The target is a phage regulatory protein.

Target sequence: MFKNNLKYYRKCKGMTQIQLARKAGITNDYISQIERGIKNPGLLMAKKISSILEQNIEEVFFIQL

Starting binder sequence: MRRLTERERESLLAALRGGFGPGASNRIAEALHRQLRAGASREALREEFIRGYHEVARANRVPEEDVISAEELARIFERMTA

All structures and effects on binding were computed with a model, and none was measured.

## Design 1: A15P

A15P, in the binder's first helix, was predicted to be harmless. Neither version had a reliable placement on the target, so little could be learned about proline here. The starting binder remained the reference, the running best against which each design was compared.

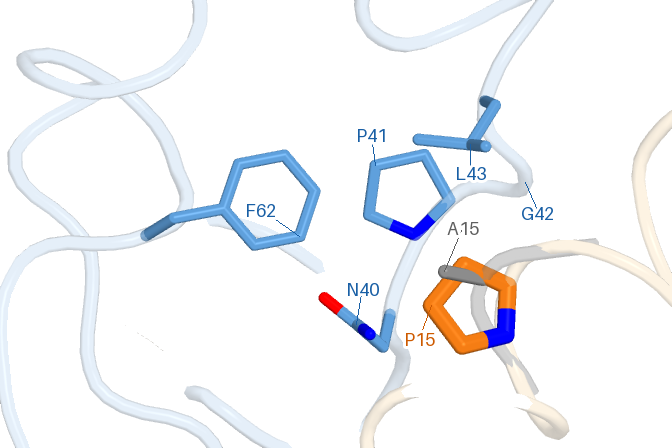
A15P near target N40, L43 and F62, with the old side chain gray, the new one orange and target residues blue. Here and below, any dashes link polar atoms that lie close in one sampled model; a bond that most other predictions lack is treated as absent in the text.

## Design 2: G19M

The loop substitution G19M ranked worse and was dropped. The binder's position stayed uncertain, leaving no contacts to explain the decline.

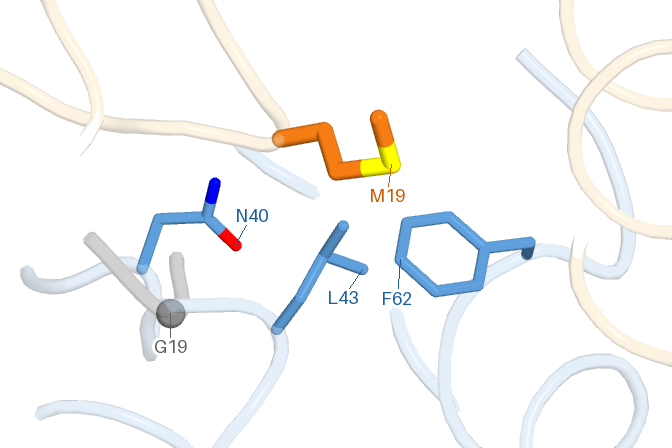
G19M near target N40, L43 and F62, with the old binder laid onto the new pose.

## Design 3: A15Q

A15Q left the ranking about the same. The model now placed the binder, with glutamine against target L43 and F62, but this brought no clear advantage and alanine stayed.

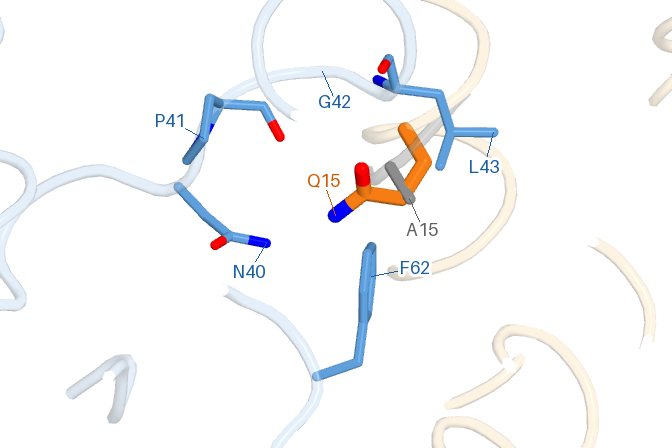
A15Q beside target N40, P41, G42, L43 and F62.

## Design 4: G18Y

G18Y was expected to hurt and was discarded. Tyrosine may have restricted a loop that needed glycine's flexibility, but neither version docked convincingly enough to tell.

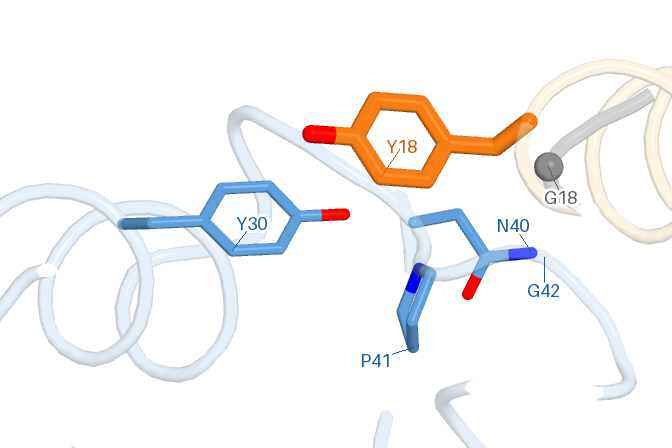
G18Y beside target Y30, N40, P41 and G42.

## Design 5: E72S

No real change was predicted for E72S, in the fourth helix. The binding mode was unresolved with or without the negative charge, and glutamate was retained.

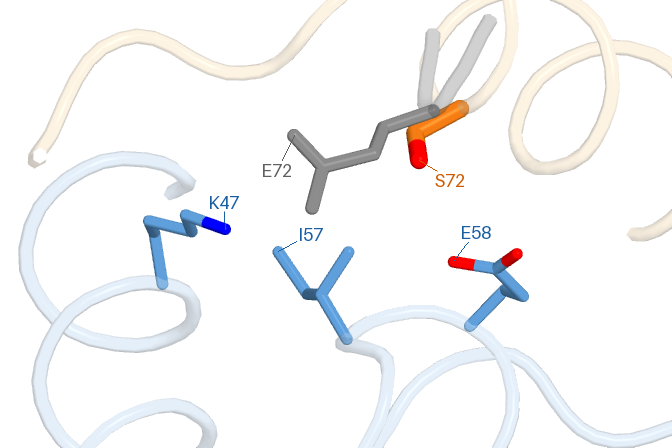
E72S beside target K47, I57 and E58.

## Design 6: D66L

D66L was predicted to stabilize the complex. The previously unplaced binder now docked with this loop leucine against target L44 and K48. A nonpolar side chain probably suited the target's leucine and the hydrocarbon stem of its lysine better than aspartate had. This design became the reference.

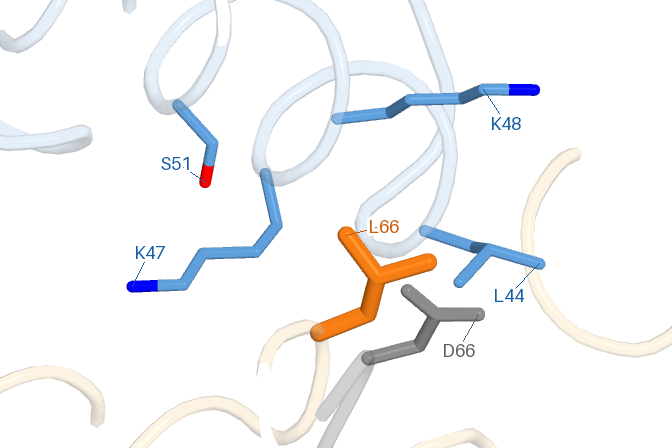
D66L beside target L44, K47, K48 and S51.

## Design 7: A15Q+E72L+R75Y

A15Q+E72L+R75Y ranked worse and was rejected. In the reference, binder A15 touched target F62, while binder E72 and R75 formed salt bridges with target K47 and E58, respectively. The variant had no dependable placement. Removing the charge pairs was a plausible cause, although E72 had also sat near the like-charged target E58 and no substitution was tested alone on this reference.

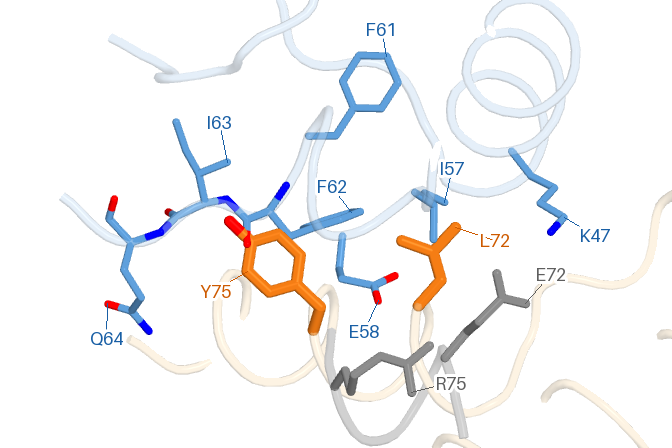
E72L and R75Y near target K47, I57 and E58, with the variant laid onto the earlier pose.

## Design 8: H33R

H33R, in the second helix, was expected to help greatly. Neither histidine nor arginine held a steady contact with the target, so the effect seemed indirect. The binder shifted: its G19 and G23 made backbone-to-backbone hydrogen bonds with target L43 and N40, respectively, and its S25 settled against target F62. Why arginine prompted this was unclear, but the design became the reference.

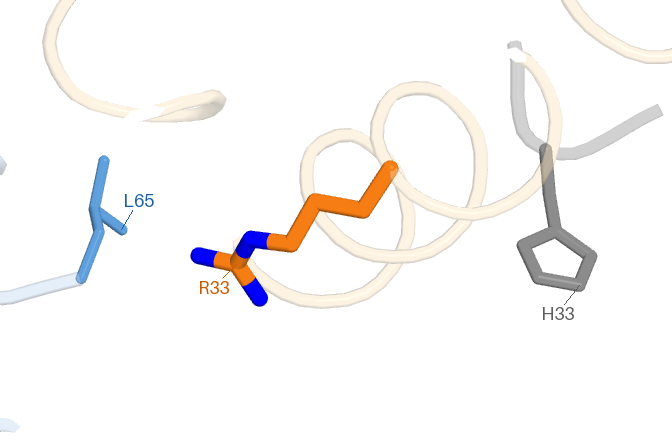
H33R near target L65, with the old binder laid onto the new pose.

## Design 9: G21P

G21P was predicted to be harmless. Both residues only grazed target G42 from their loop. Binder S25 gained a hydrogen bond to the backbone of target P41 without evident benefit, and glycine stayed.

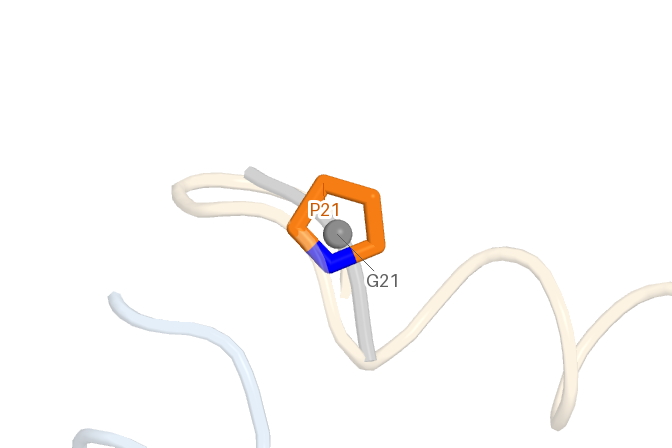
G21P, with no target residue close enough to draw.

## Design 10: G23R

G23R was predicted to destabilize the complex severely and was dropped. At the start of the second helix, arginine lost glycine's backbone bond to target N40 and found no lasting partner. The binder moved, also losing its G19, F20 and S25 contacts with target L43, L44 and F62. A long, positive side chain may have fitted poorly so near target K39.

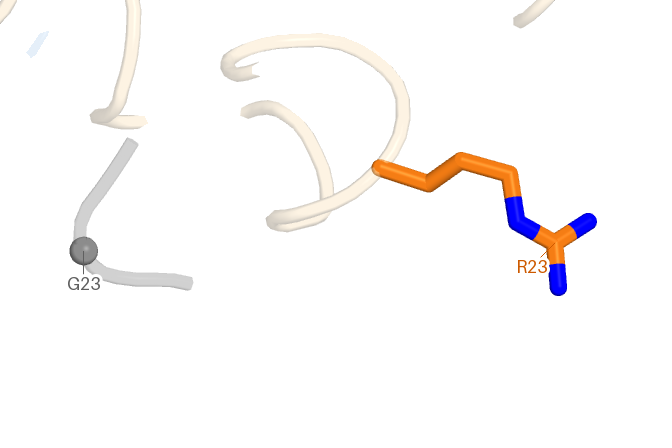
G23R, with the old binder laid onto the new pose and no target residue close enough to draw.

## Design 11: S25N+I68L+R79L

S25N+I68L+R79L was predicted to be harmful and was not kept. Binder N25 still touched target F62 and added a bond to the P41 backbone, while binder L68 preserved the packing on target L43, K47 and I57. Leucine at binder position 79, in the fourth helix, still lay against target E58 and F62 but could not replace arginine's hydrogen bonds to their backbones. That loss was the likeliest cause, though it was not isolated.

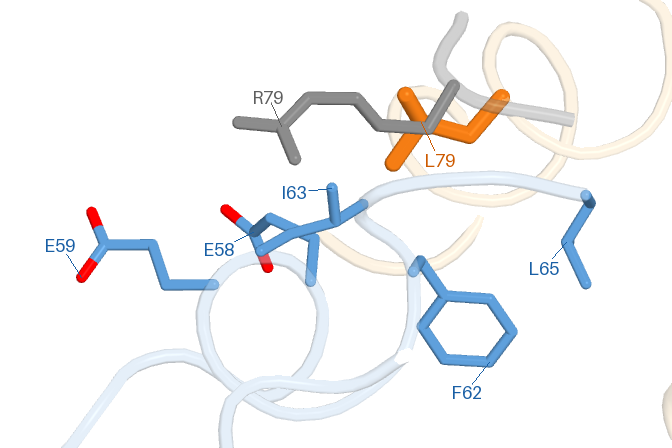
R79L beside target E58, E59 and F62.

## Design 12: R79Y

R79Y ranked worse, so arginine stayed. Tyrosine merely brushed target F62 and Q64, giving up both the packing and the backbone hydrogen bonds at target E58 and F62. Its rigid ring apparently could not present a donor where the flexible arginine had.

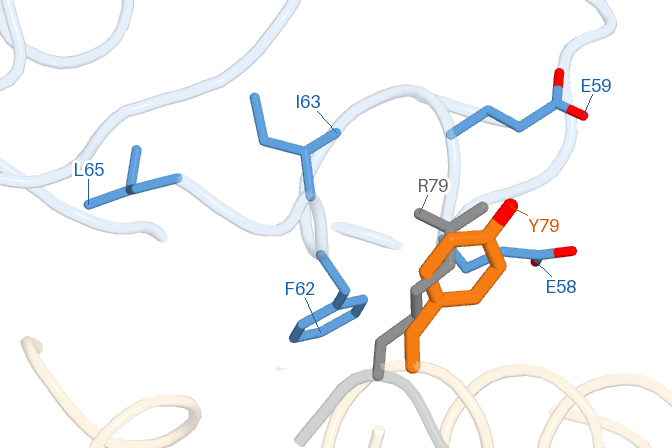
R79Y beside target E58, E59 and F62.

## Design 13: G23T

G23T was predicted to be helpful and became the reference. Threonine exchanged glycine's backbone bond to target N40 for a hydrogen bond to target Y30. Binder A24 took over the N40 bond, and the binder P22 backbone bonded to target Y30 and G42. These gains seemed to outweigh lost packing by binder S25 and I28. A small polar side chain apparently fitted where arginine had not.

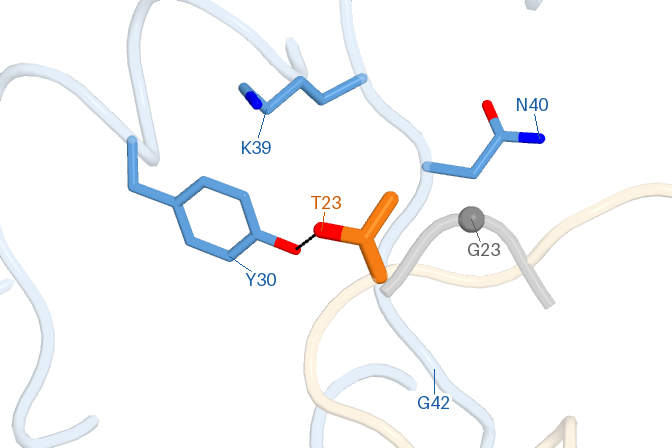
G23T beside target Y30, K39, N40 and G42.

## Design 14: R79N

R79N was expected to hurt and was set aside. The shorter, neutral asparagine kept the packing and backbone bond at target F62, but lost arginine's contacts with target E58 and Q64 and its salt bridge with E59. New packing of binder N26 on target F2 and binder A82 on target Q64 apparently did not compensate.

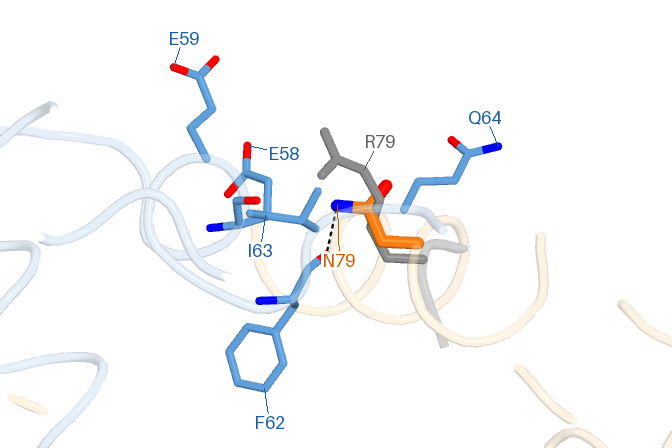
R79N beside target E58, E59, F62 and Q64.

## Design 15: F20D+E65R+R79N

F20D+E65R+R79N ranked better and became the reference. Binder F20 had rested on target L43, whereas D20 nestled against target G42 and L44 and hydrogen-bonded to the backbones of L43, L44 and M45. These residues begin a helix, where exposed amide groups suit a capping carboxylate.

Binder position 65 only skimmed target K47 before and after. Binder N79 lacked arginine's salt bridge but now bonded to the backbones of target E58, F61 and F62. Nearby, binder G19 and P22 lost backbone bonds, while P22 gained target K39 and S25 gained target P41 and F62. Since R79N alone had ranked worse, F20D was a plausible source of the gain, but the individual contributions were not separated.

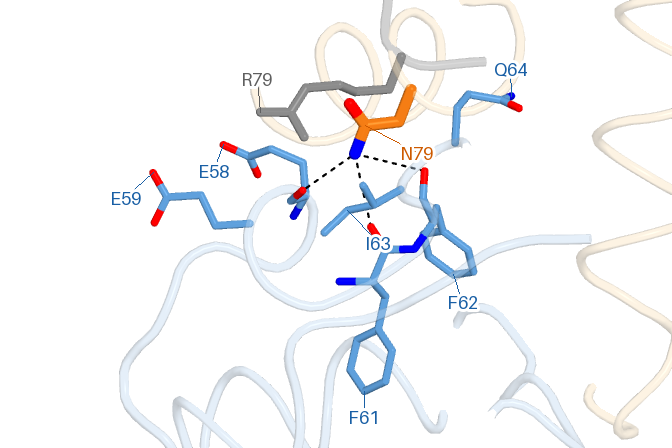
R79N beside target E58, F61, F62 and Q64.

## Design 16: P22A+I28S+R33L

P22A+I28S+R33L was predicted to be very harmful and was discarded. Binder A22 touched target Y30 instead of K39, S28 lost isoleucine's packing on target L43, and L33 lost the hydrogen bond that arginine by then made to target Q64. Binder D20 also lost its bonds to target L43 and L44, despite a new backbone bond between binder G21 and target G42. The capping loop seemed to depend on its surroundings, though no single substitution could be blamed.

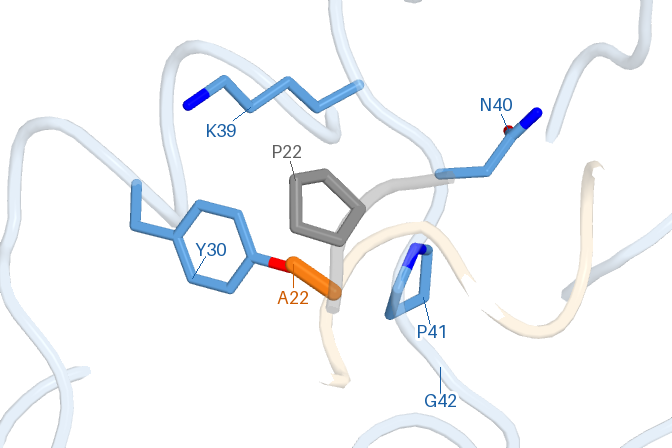
P22A beside target Y30, K39 and G42.

## Design 17: D20L

D20L ranked far worse and was rejected. Leucine cannot accept hydrogen bonds through its side chain, and it made only glancing contact with target L43 and L44. Binder G19 and P22 recovered their earlier backbone bonds, but P22, S25 and R33 lost other contacts. The result suggested that this site needed a cap more than a hydrophobic partner.

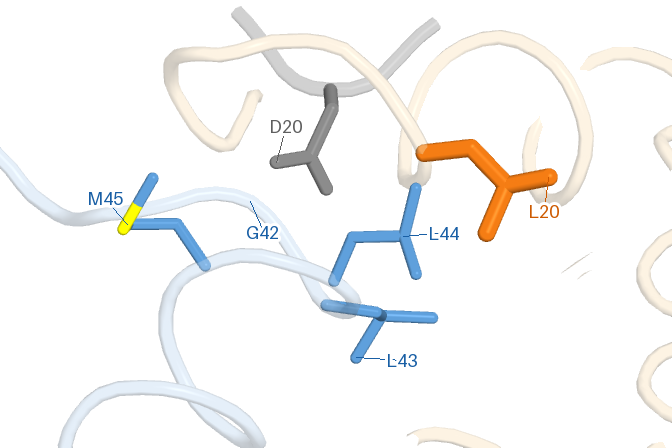
D20L beside target G42, L43, L44 and M45.

## Design 18: I68W

I68W was predicted to destabilize the complex greatly, and isoleucine stayed. It had packed from a loop against target L43, K47 and I57, whereas the tryptophan variant could not be reliably docked. The large ring was probably too bulky for a space that had also accommodated leucine.

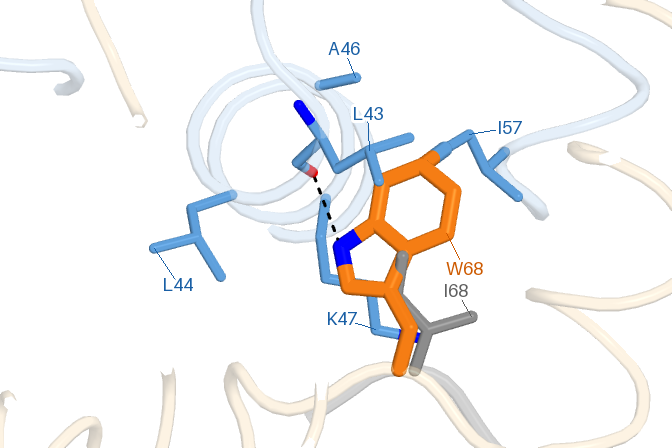
I68W beside target L43, K47 and I57.

## Design 19: D20P

D20P was expected to hurt badly and was dropped. Proline kept none of aspartate's contacts with target G42 through M45, and binder N79 and M80 lost bonds to target F61 and Q64. As with leucine, the missing cap was the likely cause, perhaps compounded by a constrained loop.

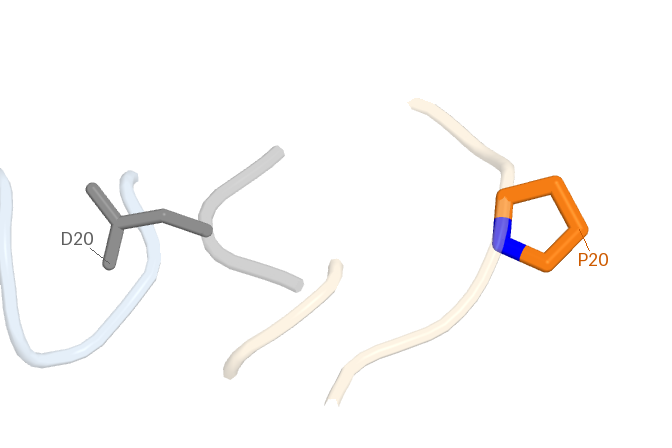
D20P, with the old binder laid onto the new pose and no target residue close enough to draw.

## What the predictions favored

Design 15 was the best overall, carrying F20D+G23T+H33R+E65R+D66L+R79N. It ranked far better than the start and had a confidently predicted interface.

Final binder sequence: MRRLTERERESLLAALRGGDGPTASNRIAEALRRQLRAGASREALREEFIRGYHEVARANRVPERLVISAEELARIFENMTA

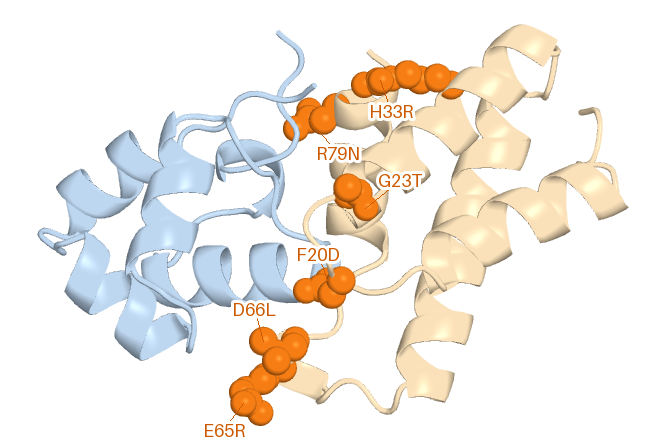
The final complex, with the target pale blue, the binder pale orange and side chains that differ from the start as orange spheres.

The predictions favored a short hydrogen-bond acceptor, aspartate, at binder position 20 to cap the target helix at L43 to M45. Beside it, they favored medium-sized aliphatic residues: binder L66 against target L44 and K48, and binder I68 against target L43, K47 and I57. Binder I28, Y53, I76 and M80 extended the packing over target L43, I57, F62 and F2, though none was tested alone.

Polar contacts completed the modelled interface. Binder E72 and R75 paired with target K47 and E58, and position 79 did best with a donor that reached the target backbone from E58 to F62. Arginine served there, while asparagine ranked better only alongside F20D+E65R. Arginine at binder position 33 and threonine at 23 were each predicted to help, although threonine was not among the final contacts.

The substitutions to avoid, by these predictions, were leucine or proline at binder position 20, arginine at 23, tryptophan at 68 and tyrosine at 79. Removing both salt bridges was also suspect, as was changing binder P22, I28 and R33 together.